# Fitting a helical minibinder to an Mth938-like domain

How do you cover a greasy surface that has charges and backbone polar groups scattered through it? Burying carbon pays, but burying a polar group without a partner costs. That is the problem posed by our target, an Mth938-like domain-containing protein from Betaproteobacteria, where strands, helices and loops meet at one site. Every structure and binding outcome here is computed from a modeled interface, not measured.

The target sequence: MKLQPDKSNAPTINAYDRAWIEVNGVRHEQSLFVSSLPDVPPAAWATGHFEALSASDFSPWAQSGAELILFGSGHKLRFAKPQWLQDLITRGVGVETMDTAAACRTYNILASEGRKVVALLLIES

Our starting binder, 81 residues long: HRHRDRDDERVEEIIELLRDALEILENMPPGEAFFVASALANAFMEEVEQADFSDEERERLIELLQELREYRLALFRRQRQ

The predicted pose of the binder on its target:
């Protein structure tokens, strides 16, 4: 029974729906981040809907060592506002906006390839 | 009708700008290219949301930006190589 993923201990997003995302077998019903960075376990992220986001939801990641931020904007595509991303831009950290389902899939691919990525995932119920 | 011609011309200008930017990005180091492309896409999307495009024109531009996203992600994955 040693059919493990490669040496990465990055969390894997196992399943998702409009109202929840399952990470490493644990279901999350509130917006969360999922990261392939070392010692950054999945945790709650953002406390409101898309319109309630602000720079403070994004700026903590500017010095995290992430190469790319995947912003899952919920069930439909809505771009992050440039004023939210200023610290990331200044540090040269890329941000890609997509709906949350696409962000989950993209995170799994990039994390499995050993890239340092953070998925910031909105779940709007 | 003349409003439509103006809007079509503006959309074509945006498409040409994006095409020119893609050529420049292909000649940059991949890390810089990816970052610049992401910032440009965000700026263009904000412009598209602010401009007085028809729903049809807006949909065309959003589809183009999503295709550019796939290109940017492919570029990001290549820089490992």

The binder presents its second and third helices to the site. Each variant edits the current lead, the best binder so far, and is compared with it.

## 1. Positions 35, 38 and 80

We begin with Phe35→Leu + Ser38→Thr + Arg80→Tyr, and computed binding drops sharply. In the starting design, Phe35 rests on the target's Gly92, Ser38 grazes its Glu96, and Arg80 lies against its Arg115. Removing that clash of positive charges sounds helpful, but the variant has no reliable placement, so we cannot see what goes wrong.

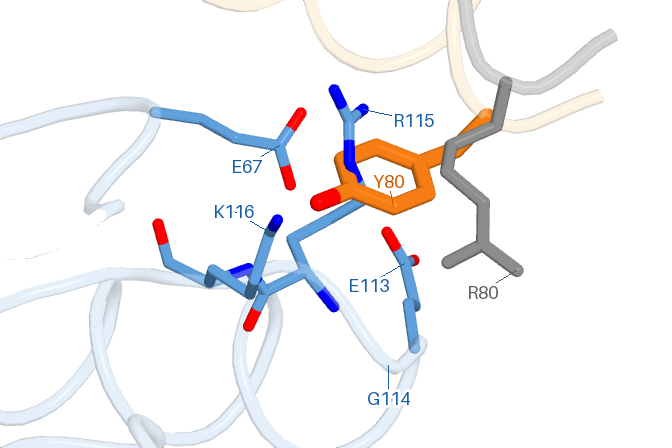
Arg80→Tyr near target Glu113 and Arg115, overlaid on the earlier pose, with the old side chain gray, the new one orange and target residues blue. These views use one predicted model apiece and draw its polar contacts as dashes; a bond that most other predictions lack is treated as absent in the text.

## 2. Positions 46 and 77

Glu46→Arg + Arg77→Leu is predicted to destabilize the complex severely. Glu46 contacts the target's Pro82, while Arg77 lies on its Leu110 and forms a salt bridge with its Glu113. Leucine offers carbon but no charge, which may matter, although no dependable pose emerges to confirm it.

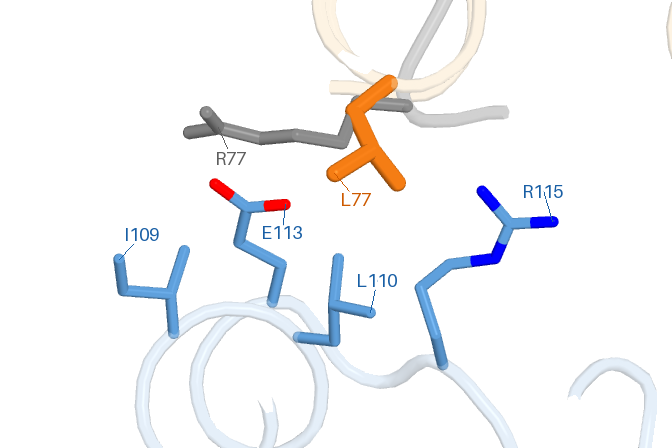
Arg77→Leu, overlaid on the earlier pose, near target Leu110 and Glu113.

## 3. Positions 69 and 80

Arg69→Ile + Arg80→Ser also ranks far lower, and its docking is uncertain. Binder Arg69 normally reaches the target's Met98, perhaps too far for a short, branched isoleucine. Serine also shortens the side chain facing target Arg115, so the starting design stays.

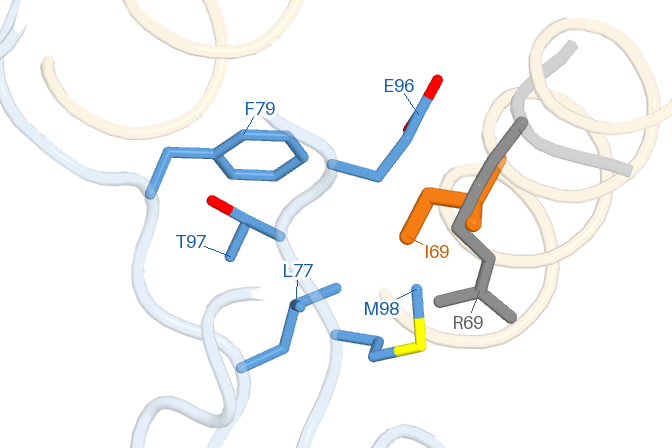
Arg69→Ile near target Glu96, Thr97 and Met98.

## 4. Positions 41 and 42

With Ala41→Gly + Asn42→Tyr, computed binding rises greatly. On helix 2, Asn42 only skims the target's Leu85 and Val95, whereas tyrosine settles against its Phe79, Lys81 and Pro82. That broad ring plausibly buries more surface, and Gly41, just brushing Phe79, may give it room.

The pose shifts too. Binder Glu49 loses its salt bridge to target Lys81, and binder Gln81 meets target Glu67. Both edits enter the current lead.

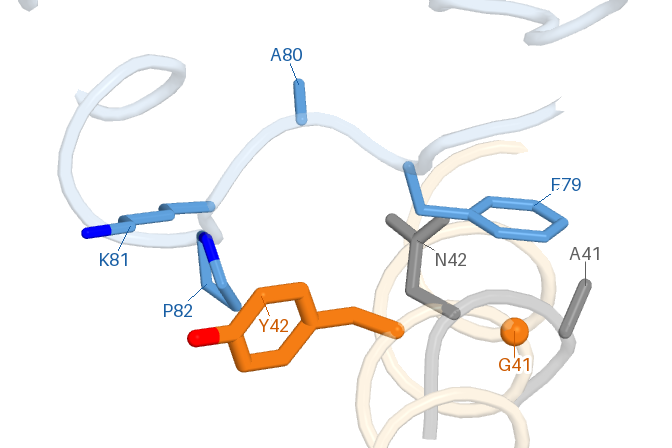
Asn42→Tyr + Ala41→Gly near target Phe79, Lys81 and Pro82, with the old binder laid onto the new pose.

## 5. Positions 34, 35 and 76

Phe34→Gln + Phe35→Tyr + Phe76→Leu is computed to be unfavorable. Tyr35 adds hydrogen bonds to the target backbone around Ile89 and Val93. However, Gln34 gives up the target's Leu68 and Glu96, and Leu76 gives up its Glu67 and Leu110. Losing both rings together may outweigh the new bonds.

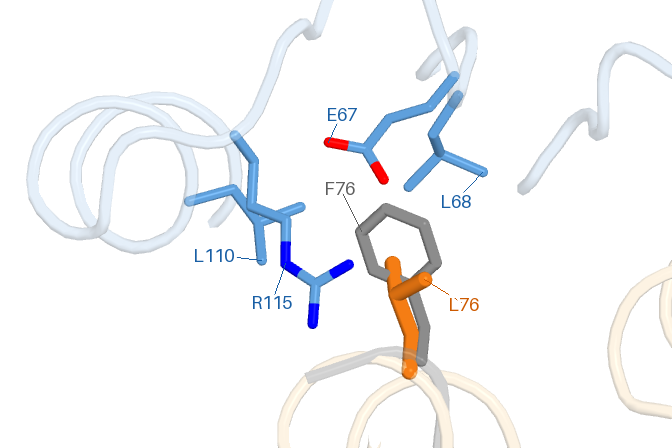
Phe76→Leu near target Glu67, Leu68, Leu110 and Arg115.

## 6. Positions 72 and 77

Expected affinity falls steeply with Arg72→Thr + Arg77→Tyr. These helix 3 arginines pair with the target's Glu96 and Glu113, respectively. Neither replacement can form a salt bridge, a plausible reason why the model finds no convincing pose.

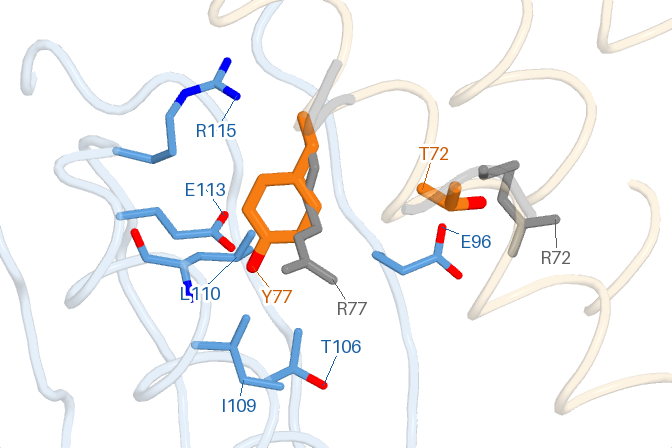
Arg77→Tyr + Arg72→Thr, overlaid on the earlier pose, near target Glu96, Leu110 and Glu113.

## 7. Positions 34, 38 and 61

Phe34→Gln + Ser38→Glu + Leu61→Val is predicted to stabilize the complex. Where serine makes only glancing contact, Glu38 lies against the target's Phe79 and Leu85 and hydrogen-bonds to its Thr97. Binder Arg69 also gains a bond to the Thr97 backbone.

Gln34 again retains only target Gly94, and Val61 has no lasting target contact. Glutamate's reach therefore looks the likeliest explanation, and all three edits carry forward.

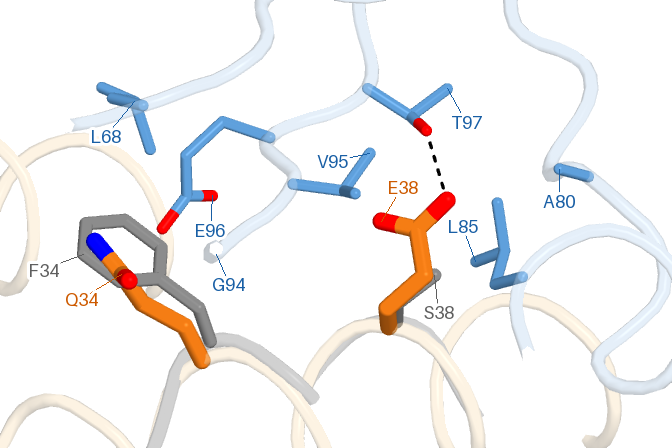
Ser38→Glu + Phe34→Gln near target Leu85, Gly94 and Thr97.

## 8. Positions 35 and 38

Computed binding goes down with Phe35→Ala + Glu38→Asn. Alanine hardly reaches the surface that phenylalanine covers, the target's Ile89 and Gly92 through Gly94. Asn38 keeps a bond to target Thr97 and adds one to the Ala80 backbone, but leaves Phe79. Binder Arg69 loses its Thr97 bond too. The added polar contact apparently cannot make up for these losses.

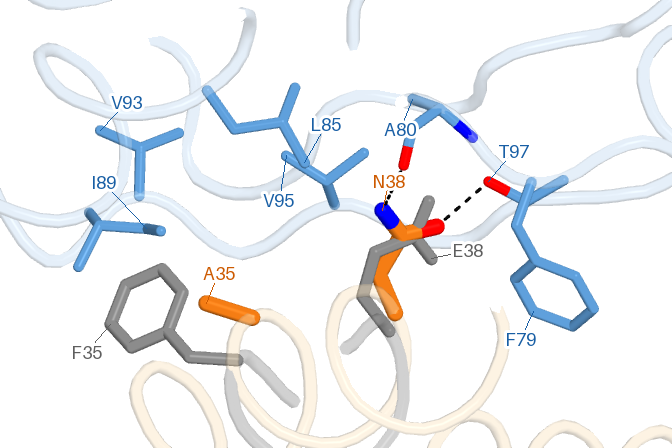
Glu38→Asn + Phe35→Ala near target Phe79, Ala80, Ile89 and Thr97.

## 9. Positions 32 and 76

Glu32→Val + Phe76→Leu is expected to reduce affinity. Position 32 has no steady partner in either form. Leu76 keeps the target's Leu68, Leu110 and Arg115 but loses its Glu67. Meanwhile, binder Gln34 gains a bond to target Glu96, and binder Glu38 sits close to that same negative charge. These mixed changes offer no clear cause.

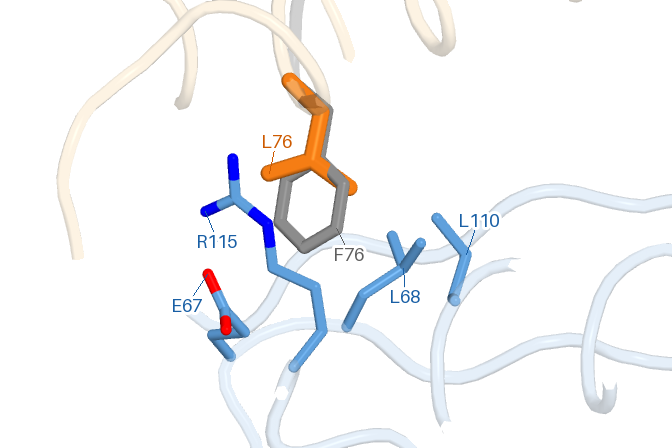
Phe76→Leu beside target Glu67, Leu68, Leu110 and Arg115.

## 10. Positions 72, 73, 80 and 81

Arg72→His + Leu73→Pro + Arg80→Ile + Gln81→Ile ranks far below the current lead, without a trustworthy pose. Histidine is a short, mostly neutral substitute for the arginine paired with target Glu96. Proline replaces a leucine resting on target Thr106 and, lacking a backbone NH, may distort helix 3. The two tail positions have little contact to lose.

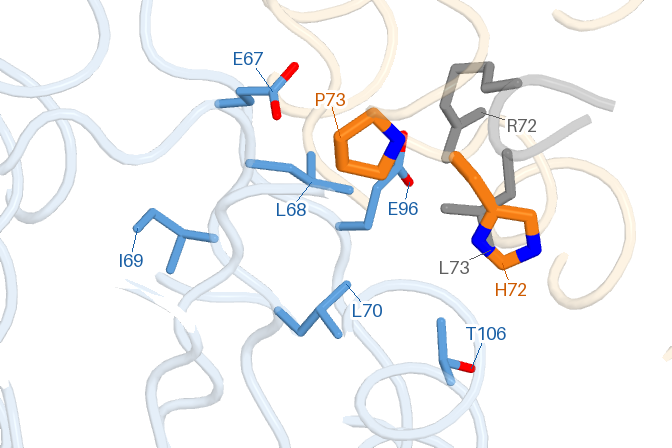
Arg72→His + Leu73→Pro, overlaid on the earlier pose, near target Glu96 and Thr106.

## 11. Positions 76 and 77

For Phe76→Leu + Arg77→Lys, the prediction is a strongly destabilized complex, with no settled placement. Arg77 spans the target's Ile109 and Leu110 while pairing with its Glu113. Lysine keeps the charge but lacks the flat guanidinium group, so shape may matter here, although the neighboring ring disappears at the same time.

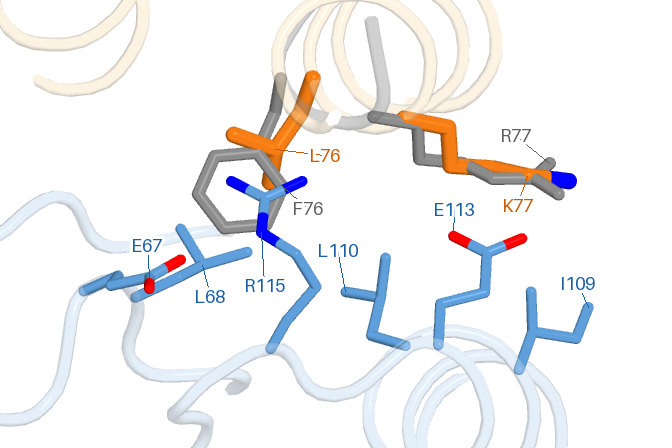
Phe76→Leu + Arg77→Lys near target Ile109, Leu110, Glu113 and Arg115.

## 12. Positions 72, 76 and 81

Arg72→Ser + Phe76→Tyr + Gln81→Met is computed to be highly unfavorable. Yet Tyr76 keeps the ring's contacts and hydrogen-bonds to target Glu67, which Met81 also touches. So what is lost? Ser72 trades the salt bridge with target Glu96 for a hydrogen bond, and binder Arg69 comes off Glu96. That suggests this acid prefers a positive partner.

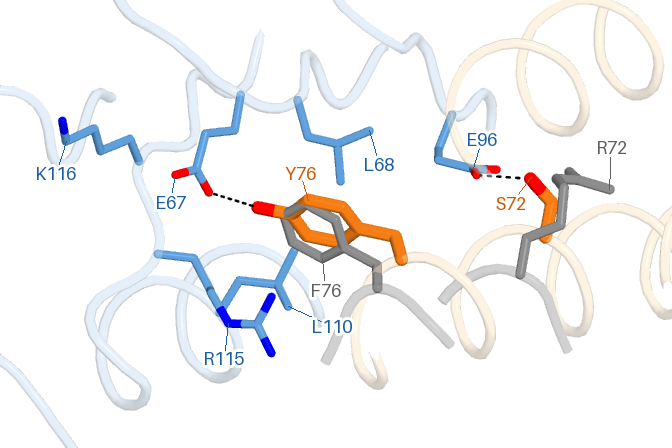
Phe76→Tyr + Arg72→Ser near target Glu67, Glu96 and Arg115.

## 13. Positions 31, 35 and 70

Gly31→Leu + Phe35→Tyr + Glu70→Asp is expected to enhance affinity. Leu31 covers the target's Gly92, which glycine does not reach. Tyr35 stays on target Ile89 and Val93 while hydrogen-bonding to the backbone of Leu88 and Val93. Binder Gln34 gains a bond to the target's Val95 backbone, and Asp70 makes no steady contact.

Unlike variant 5, this one introduces Tyr35 alongside Leu31 and with Phe76 intact, which may explain the difference. It becomes the current lead.

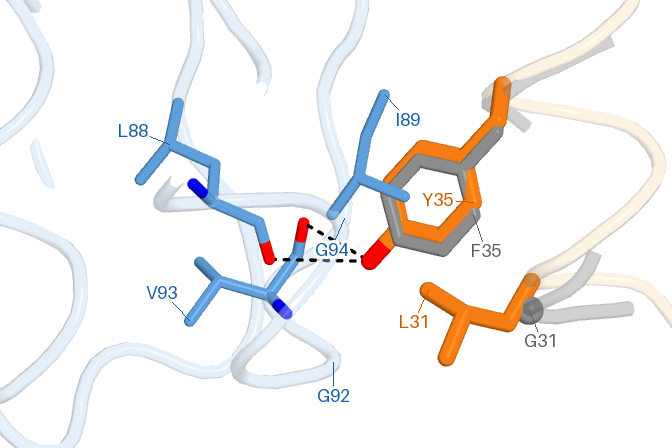
Phe35→Tyr + Gly31→Leu near target Leu88, Ile89, Gly92 and Val93.

## 14. Positions 66, 72 and 77

Computed binding plunges with Gln66→Glu + Arg72→Asp + Arg77→Phe, and the binder's placement is unresolved. Gln66 has only a light contact with target Leu77. More tellingly, the partner of target Glu96 turns negative and the partner of target Glu113 turns neutral, so lost attraction and new repulsion are both plausible.

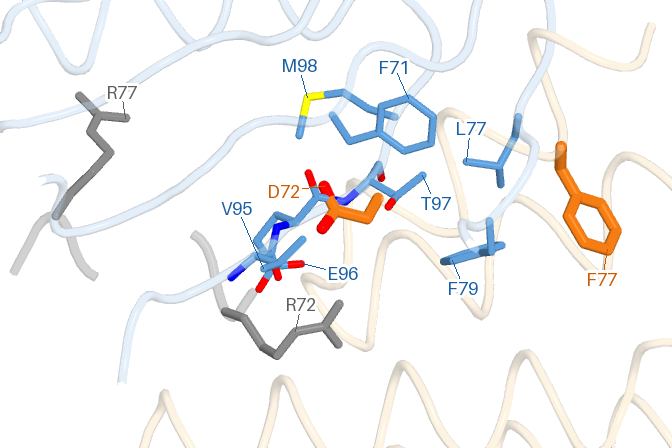
Arg77→Phe + Arg72→Asp, overlaid on the earlier pose, with target Phe79, Glu96 and Met98.

## 15. Positions 25, 62, 76 and 80

Leu25→Gln + Ile62→Glu + Phe76→Leu + Arg80→Pro ranks higher, and all four edits are kept. Gln25, on helix 1, has no regular target contact, and Glu62 rests on target Leu77 as isoleucine does. Leu76 leaves the target's Glu67 and Leu68 but holds Leu110 and Arg115.

Pro80 brushes that arginine, and binder Gln81 gains a bond to the target's Gly114 backbone. Proline may steady the tail, but the contacts do not fully explain the gain. Leu76 appears earlier only in lower-ranking variants, so its value may depend on context.

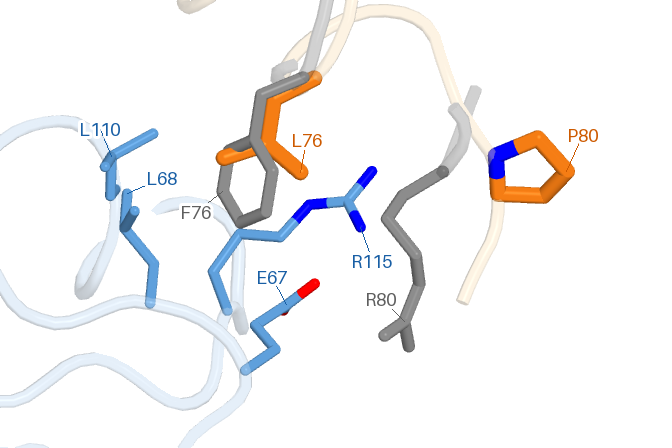
Phe76→Leu + Arg80→Pro near target Leu68, Leu110 and Arg115.

## 16. Positions 34, 69 and 80

Gln34→Glu + Arg69→Lys + Pro80→Lys is predicted to destabilize the complex greatly, leaving no credible pose. Glutamate lacks the amide that may bond to the target's Val95 backbone, and would bring negative charge beside its Glu96. Lysine could fit target Glu96 and Met98 less well than Arg69 does, while Lys80 could repel target Arg115. We cannot separate these effects.

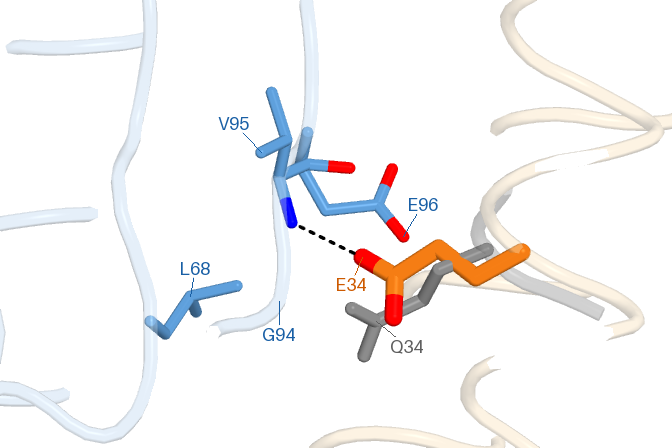
Gln34→Glu near target Gly94, Val95 and Glu96.

## The resulting design

The best design overall is variant 15, which accumulates the edits of variants 4, 7, 13 and 15. It ranks far above the start, with a confidently predicted interface.

Its sequence: HRHRDRDDERVEEIIELLRDALEIQENMPPLEAQYVAEALGYAFMEEVEQADFSDEERERVEELLQELRDYRLALLRRQPQ

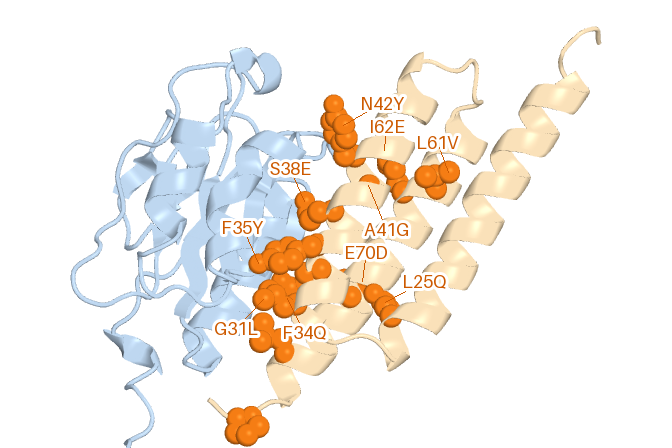
The final complex, with the target pale blue, the binder pale orange and side chains that differ from the start shown as orange spheres.

## What this target wants from a binder

On helix 2, the predictions favor side chains that cover surface and satisfy polar groups. Binder Tyr42 lies across the target's Phe79, Lys81 and Pro82. Binder Glu38 reaches over target Phe79 to bond with Thr97, despite the nearby charge of Glu96. Binder Leu31, Gln34 and Tyr35 follow the target from Ile89 to Glu96, with the last two bonding to its backbone.

On helix 3, they favor keeping the arginines: Arg69 on the target's Glu96 and Met98, Arg72 paired with its Glu96, and Arg77 paired with its Glu113. Every variant replacing one ranks far lower, even with lysine. Between them, binder Leu73 and a hydrophobic side chain at 76 cover target Thr106 and Leu110, and the tail bonds to target Gly114 and Arg115.

The predictions argue against removing those arginines, shrinking positions 35 and 38 together, or putting proline within helix 3. Because every variant combines edits, these preferences remain inferences.